Target, a DUF1488 domain-containing protein from Bradyrhizobium (possibly one domain of it): MLHSIKTTRFNVTVRRIATGCDFHISLFARDEATACERAKDRARFAEGISRAKLATLEANGIAVFRVVSSGISPDQSRPVGKAPRPLAFPPLN

Starting antibody Fv: VH: QVQLVQSGAEVKKPGASVKVSCKASGYTFTSSSINWVRQAPRQGLEWMGMIIIRFNVIRYAQKFKDRVTMTRDTSTSTVYMELSSLRSEDTAVYYCARSRQGDRDGGLDYWGQGTLVTVSS VL: DIVMTQTPLSLSVTPGQPASISCRSSESVLNSKGKTYLYWYLHKPGQPPQLLIYLVSNRFSGVPDRFSGSGSGTDFTLKISRVEAEDVGVYYCMQNLRSPATFGGGTKVEIK

Co-folded model of the target and the binder:
């Protein structure tokens, strides 16, 4: 029997280290660690950085993003109507 | 044919909150970002923040970060900006404006008609 | 924050004559990839602002070719080769390299 994976809305603040710019991301995730990793990926997208470029920078010892804060959102509501489908991870670049 | 239609004018007392809506049409809503810009009487334009619609990624101007909340509803193609703890200096016309998602190159290409918010005692 | 300074504060122009508006940023708005995030907007009376120029010198769709942008480093210029009645309004430069995006104080253009 398959079981649903319970998700919780997290609020995550991610910082681009080089610029000090903060990104505020709210998303559903299985746990806080997953929420933080997905939030960093969204901040990457917002900065126009490909996953390949980010991986290269990190492999060269350059830290690009840092989670400044994270936690469970007080708002756990979901959109009315169609239940949101969990997003599949995009294909690797 | 791109159009951003905002909610109507509001009159508020100091200490209250206001929530302005911006409904998008004529393009794929989730392919864009929405910015909020205000203009106080006899003042210039002031950027307040933006939301990347597809991934719900939000940036606030530091000046507003403790008082502004931006949200979106993809089922109605609508963005909301809520400004709390209103002061008389928050009296302004508030605009939503579209930008490209994922980069900054194109600027604020289409603007809503503006929403006058008046804060008076 | 990057401060954007416009001069002059206002212009009164005879129809058909050129106009020039200066914008200076408190620091460079050039990114590491060689793009300069400098924009021009026109705010006509009774209308929302409209984009004129993006990335220093590119005209937005539908913008007449009498509008041209130029500049580099921290010094930028918007030129109107022949001012027409529909060009009346307040012109703003904007930078979007660093958050927050910031606008100049505006230059009011009127017909004399």
């Amino acid at each position: 029997m398959l079981h649903s994976i319970k998700t919780t809305r997290f609020n995550v603040t991610v910082r681009r280290i080089a610029t000090g710019c903060d990104f505020h991301i709210s998303l559903f995730a299985r746990d806080e660690a997953t929420a933080c990793e997905r939030a960093k990926d969204r901040a990457r997208f917002a900065e126009g950085i490909s996953r390949a470029k980010l991986a290269t920078l990190e492999a060269n010892g350059i830290a690009v993003f840092r989670v400044v804060s994270s936690g469970i959102s007080p708002d756990q509501s979901r959109p009315v109507g169609k239940a949101p489908r969990p997003l599949a991870f995009p294909p690797l670049n | 044919q791109v159009q951003l239609v905002q909610s109507g004018a509001e009159v508020k007392k100091p200490g209250a909150s206001v929530k302005v809506s911006c409904k998008a049409s004529g393009y794929t809503f989730t392919s864009s970002s929405i910015n909020w810009v205000r203009q106080a009487p006899r003042q210039g334009l002031e950027w307040m923040g933006m939301i990347i619609i597809r991934f719900n990624v939000i940036r606030y101007a530091q000046k507003f970060k403790d008082r502004v909340t931006m949200t979106r509803d993809t089922s109605t193609s609508t963005v909301y900006m809520e400004l709390s703890s209103l002061r008389s200096e928050d009296t302004a016309v508030y605009y939503c404006a579209r930008s490209r998602q994922g980069d900054r190159d194109g600027g604020l290409d289409y603007w809503g008609q503006g929403t006058l918010v008046t804060v008076s005692s | 924050d990057i401060v954007m300074t416009q001069t002059p504060l206002s212009l009164s122009v005879t129809p058909g004559q050129p106009a020039s508006i200066s914008c200076r940023s408190s620091e460079s708005v050039l990114n590491s990839k060689g793009k300069t995030y400098l924009y021009w907007y026109l705010h006509k009376p009774g209308q929302p602002p409209q984009l004129l120029i993006y990335l220093v010198s590119n005209r937005f769709s539908g913008v007449p070719d009498r509008f041209s942008g130029s500049g580099s480093g921290t010094d930028f210029t918007l030129k109107i080769s022949r001012v027409e009645a529909e060009d009346v309004g307040v012109y703003y430069c904007m930078q979007n390299l660093r958050s927050p995006a910031t606008f100049g104080g505006g230059t009011k253009v009127e017909i004399k």

The site combines target strand residues F23, H24 and I25 with helical residues R42, F45, A46 and E47. The starting antibody meets it mainly through CDR-H2. Antibody residues are labelled heavy or light and numbered sequentially along each chain. All structures and binding outcomes here come from prediction rather than experiment.

## Variant 1: light S99M

Light S99M is predicted to be neutral for binding. The CDR-L3 serine only grazes target C21, and methionine finds no lasting contact, so little is lost or gained. The starting design remains the parent sequence, the best so far against which each variant is judged.

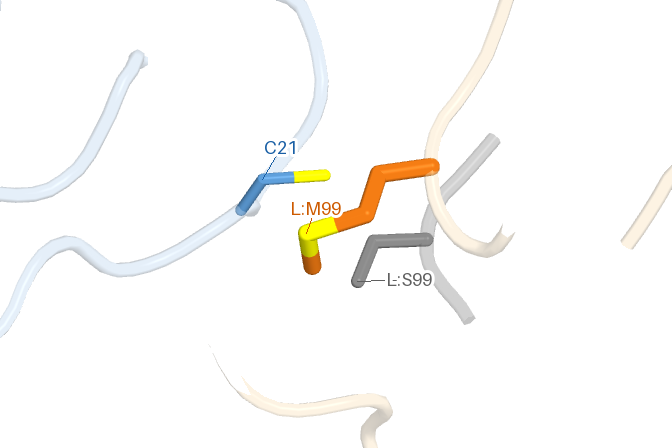
Light S99M near target C21, with the old side chain gray, the new one orange and the target blue. In every panel, a dashed line is a polar contact in that particular model; the text counts only contacts that most of the models share.

## Variant 2: heavy N56Y

Heavy N56Y outperforms the parent sequence in the prediction. This CDR-H2 asparagine merely brushes target H24, I25 and S26. Tyrosine rests against S26 and forms a backbone-to-backbone hydrogen bond with it, while heavy I58 gains packing against target H24. The ring probably helps hold the loop alongside the target strand. The substitution is carried forward.

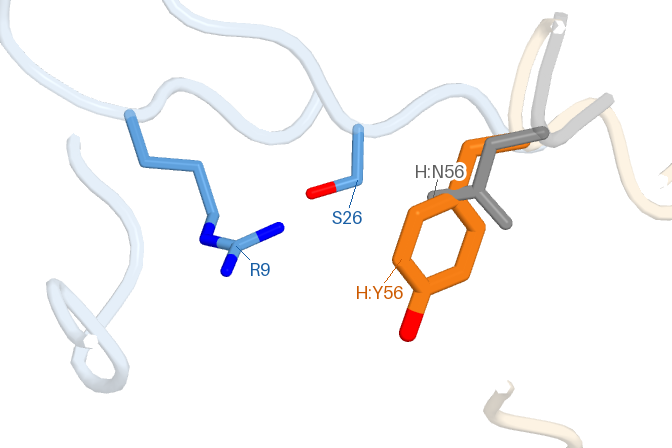
Heavy N56Y with target R9 and S26.

## Variant 3: heavy Y56L + G102F

Introducing heavy Y56L + G102F sharply decreases predicted affinity. In the parent, heavy Y56 engages target S26, and heavy G102 in CDR-H3 skims target F45. The variant cannot be placed reliably on the target. Losing the tyrosine is a plausible cause, but neither substitution is tested alone.

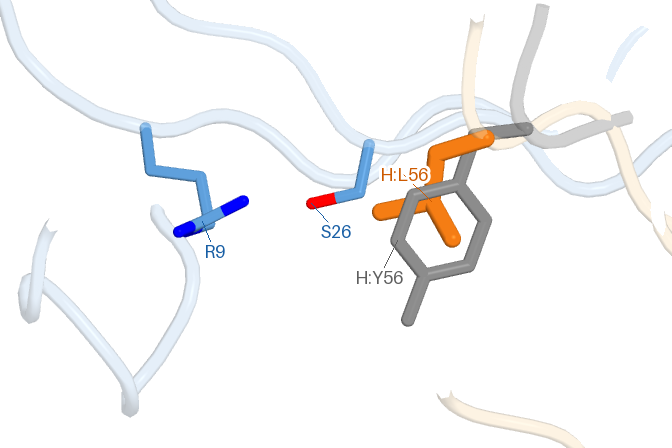
Heavy Y56L with target R9 and S26.

## Variant 4: heavy G102E

For heavy G102E, the computed verdict is neutral. Glycine's faint contact with target F45 disappears, and glutamate finds no steady partner. The position appears to tolerate a larger, charged side chain, and the parent sequence stays as it is.

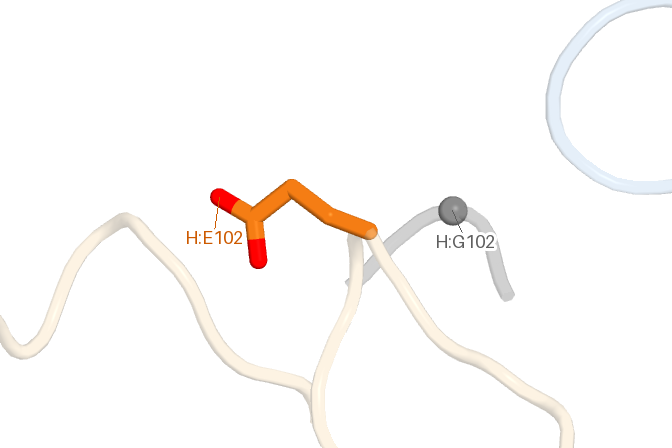
Heavy G102E, with the old binder laid onto the new pose and no target residue close enough to draw.

## Variant 5: heavy Y56N + S99T

Heavy Y56N + S99T is predicted to fall far below the parent sequence. The pose shifts, and the restored asparagine trades the hydrogen bond and packing at target S26 for glancing contacts. Heavy position 99, in CDR-H3, has no stable contact as either residue. The reversion probably explains part of the loss, given variant 2, though threonine may add an indirect cost.

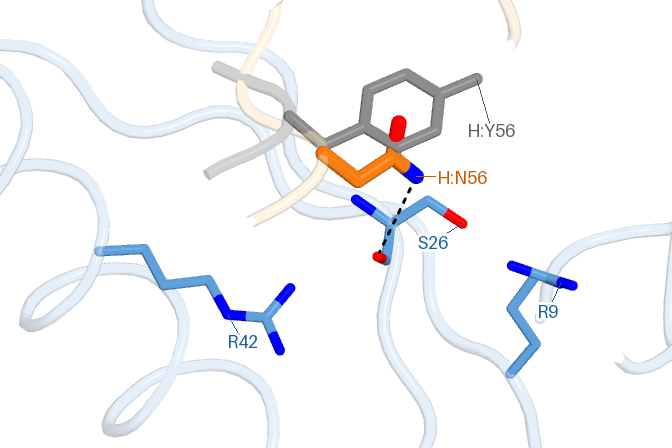
Heavy Y56N with target R9, S26 and R42.

## Variant 6: heavy I58T + R59Y

Introducing heavy I58T + R59Y greatly lowers modelled affinity. In the parent's CDR-H2, heavy I58 pairs its backbone with target H24, while heavy R59 lies against target C21 and F23 and forms a salt bridge with E47. No dependable pose emerges for the variant. Tyrosine cannot supply the positive charge for that bridge, but either substitution could be responsible.

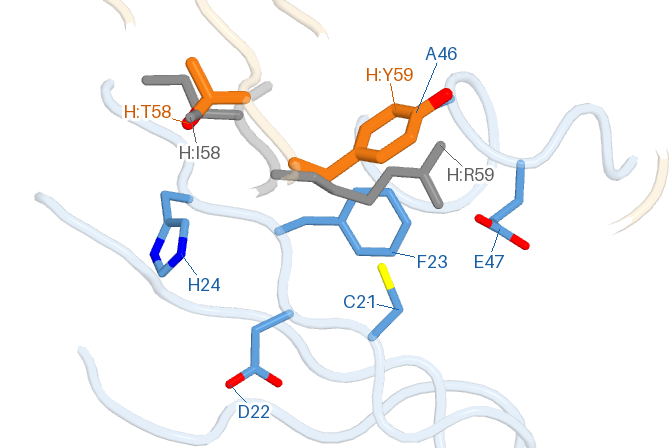
Heavy I58T + R59Y with target residues including F23, H24 and E47.

## Variant 7: heavy F55L + V57D

Heavy F55L + V57D is computed to be strongly destabilizing for binding. Both sit in CDR-H2, where heavy F55 contacts target R42 and F45, and heavy V57 nestles among target F23, I25 and R42. The variant's placement is uncertain. Burying aspartate in valine's largely nonpolar surroundings would plausibly be costly, although this pair alone cannot establish that.

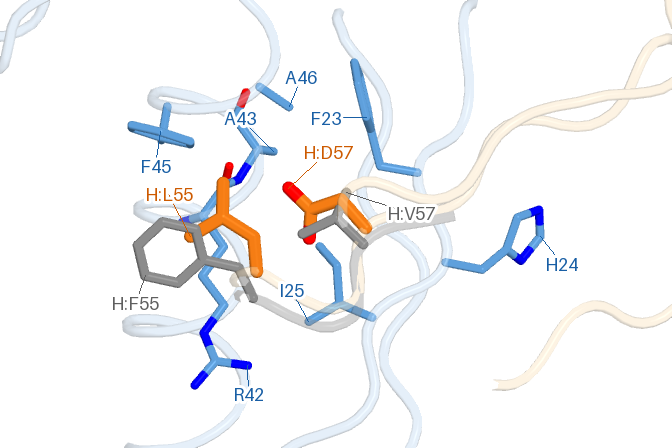
Heavy F55L + V57D laid onto the earlier pose, with target residues including F23, I25, R42 and F45.

## Variant 8: heavy I58T

Heavy I58T alone underperforms the parent sequence by a wide predicted margin. Threonine keeps the backbone hydrogen bond with target H24 but loses the packing against it, and heavy Y56 loses its bond to target S26. A residue that bonds through its backbone may still need its side chain to keep the loop aligned.

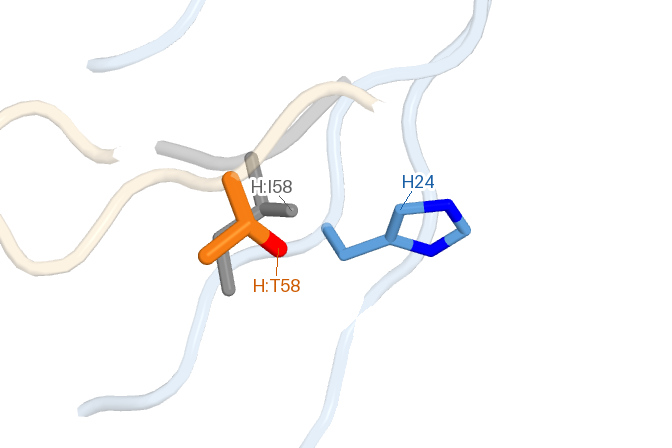
Heavy I58T with target H24.

## Variant 9: heavy F55L

Introducing heavy F55L alone increases predicted affinity. Like phenylalanine, leucine hydrogen-bonds through its backbone to target R42 and leans on R42 and F45. These contacts do not explain the gain, though the pose shifts, perhaps into a better fit. The result points to heavy V57D as the likely problem in variant 7. Heavy F55L joins N56Y in the parent sequence.

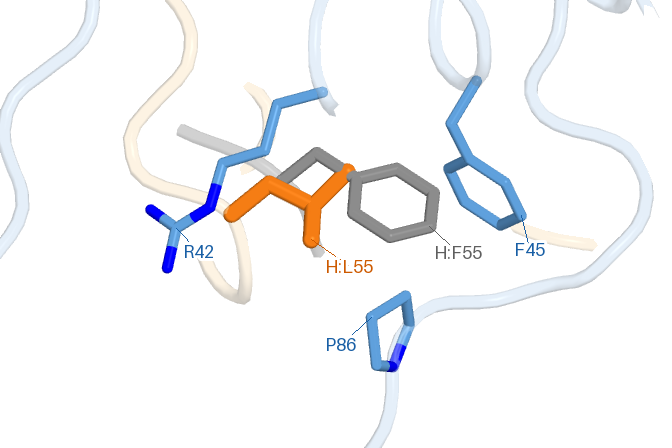
Heavy F55L with target R42, F45 and P86.

## Variant 10: heavy L55V + light L97Y

Heavy L55V + light L97Y is predicted to destabilize binding severely. The shorter valine retains its contacts with target R42 but no longer reaches F45. The pose moves and heavy Y56 loses its bond to target S26. Heavy R54 approaches the like charge of target R85, while heavy R72 leaves that of target R9. Light position 97, in CDR-L3, has no steady contact either way, making valine the likelier, unproven cause.

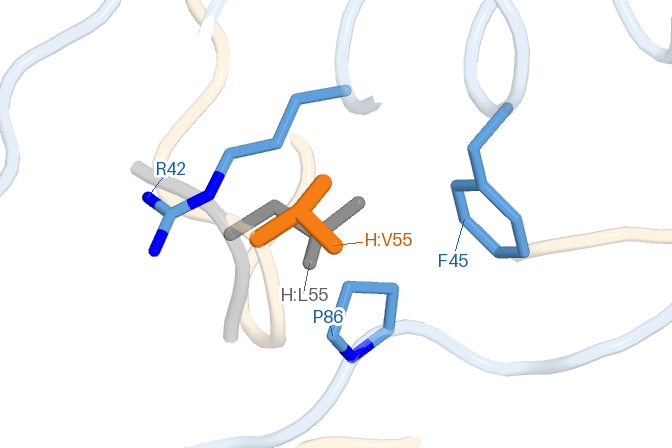
Heavy L55V with target R42, F45 and P86.

## Variant 11: heavy L55F + R59F

Heavy L55F + R59F trails the parent sequence badly in the prediction. With no trustworthy pose, new contacts cannot be read. The pair undoes a favorable substitution and removes the charge that pairs with target E47, and both may contribute.

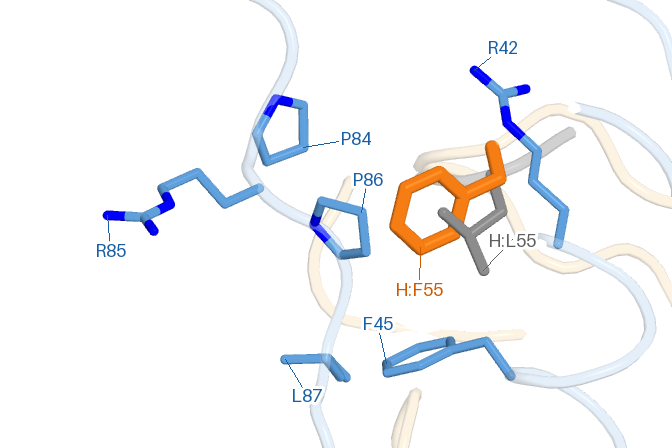
Heavy L55F laid onto the earlier pose, with target residues including R42 and F45.

## Variant 12: heavy I58N + light L97F

Introducing heavy I58N + light L97F steeply reduces computed affinity. Asparagine preserves the backbone bond with target H24, and light position 97 still has no lasting contact, so the contacts leave the loss unexplained. Together with variant 8, it suggests that heavy position 58 prefers a hydrophobic side chain, though the light substitution may share the cost.

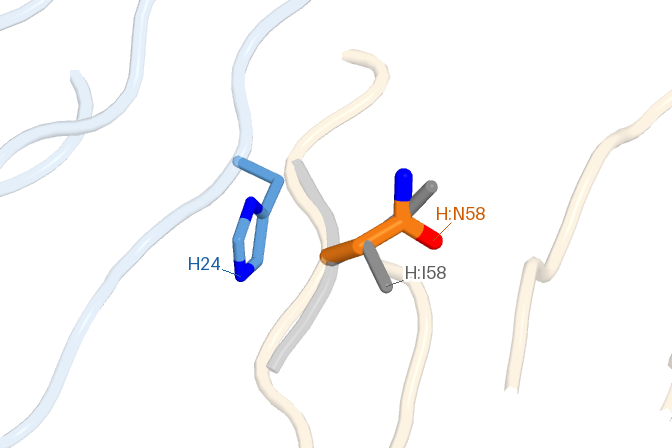
Heavy I58N with target H24.

## Variant 13: heavy I52L + G102E

Heavy I52L + G102E is modelled as stabilizing for binding. In CDR-H2, leucine sits against target A46, as isoleucine does. The pose shifts, and heavy E102 now lies against target F45, where glycine has no steady contact. Glutamate alone is neutral in an earlier parent, so its new contact may depend on the changed pose. Neither substitution can take sole credit, and both enter the parent sequence.

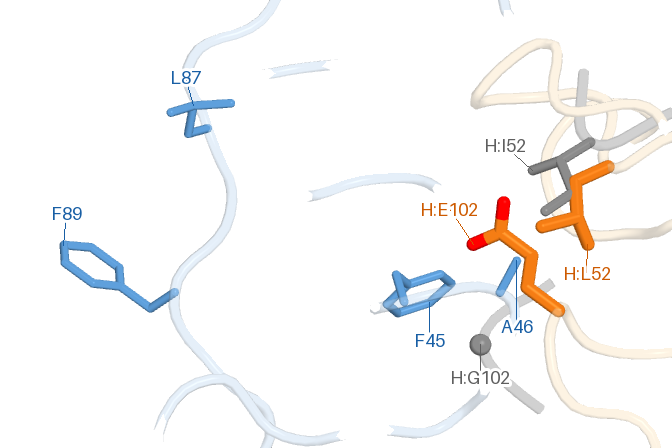
Heavy I52L + G102E with target F45, A46, L87 and F89.

## Variant 14: heavy L52R + R54F

Heavy L52R + R54F is predicted to perform far worse than the parent sequence. Arginine hardly reaches target A46. Heavy F54 exchanges a like-charge contact with target R85 for packing against A83 and P84, and heavy T74 gains a hydrogen bond to the target V80 backbone. In the shifted pose, however, heavy L55 loses its packing on target R42, and heavy E102 its packing on target F45. These central losses seem to outweigh the peripheral gains.

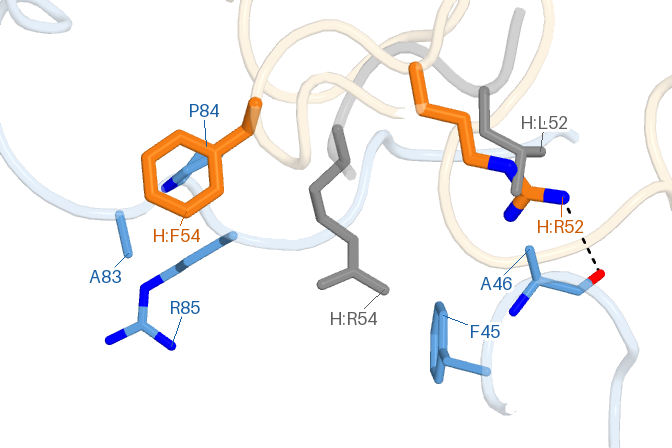
Heavy L52R + R54F with target F45, A46, A83, P84 and R85.

## Variant 15: heavy L55Y

Introducing heavy L55Y greatly weakens predicted binding. Tyrosine keeps the backbone bond to target R42 and the contact with F45, but stops packing against R42. Its longer, hydroxyl-tipped side chain may fit poorly where leucine touches both.

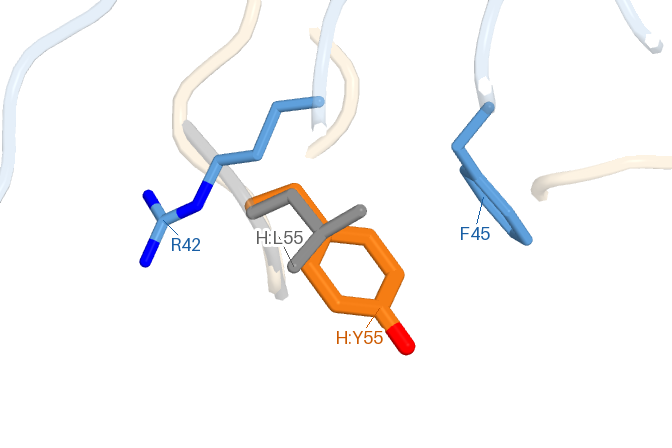
Heavy L55Y with target R42 and F45.

## Variant 16: heavy L55F + Y56N

For heavy L55F + Y56N, the computed verdict is destabilizing for binding. Phenylalanine keeps leucine's contacts and adds target P90, while asparagine gives up the bond and packing at target S26. Heavy L52 and Q101 gain contact with target F45, and heavy R59 with target C21. Extra contacts apparently do not make up for reversing two individually favorable substitutions.

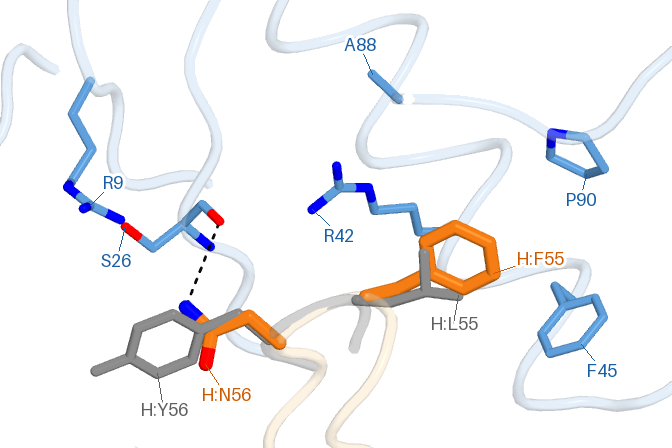
Heavy L55F + Y56N with target residues including S26, R42, F45 and P90.

## The final design

The best design carries heavy I52L + F55L + N56Y + G102E. It is predicted to bind far better than the start, with a confidently modelled interface.

Final sequence: VH: QVQLVQSGAEVKKPGASVKVSCKASGYTFTSSSINWVRQAPRQGLEWMGMILIRLYVIRYAQKFKDRVTMTRDTSTSTVYMELSSLRSEDTAVYYCARSRQEDRDGGLDYWGQGTLVTVSS VL: DIVMTQTPLSLSVTPGQPASISCRSSESVLNSKGKTYLYWYLHKPGQPPQLLIYLVSNRFSGVPDRFSGSGSGTDFTLKISRVEAEDVGVYYCMQNLRSPATFGGGTKVEIK

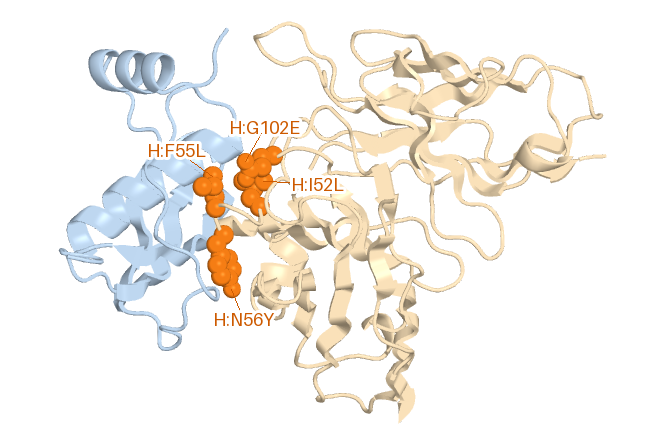
The final complex, with the target pale blue, the binder pale orange and side chains that differ from the start as orange spheres.

The predictions favor a CDR-H2 loop that pairs with the target strand while covering the neighboring helix. Along the strand, they favor tyrosine at heavy 56 and isoleucine at heavy 58, whose backbones bond to target S26 and H24. Between them, small, nonpolar heavy V57 meets target F23 and I25. Heavy R59 supplies a positive charge for target E47, although it is never replaced alone.

Against the helix, they favor leucine at heavy 55, spanning target R42 and F45, over valine, phenylalanine or tyrosine. Heavy L52 and E102 are favored as a pair, against target A46 and F45. The light substitutions tried show no benefit. The predictions argue against polar replacements at heavy 58 and, on the evidence of paired substitutions, against aspartate at heavy 57, arginine at heavy 52 and aromatic rings at heavy 59.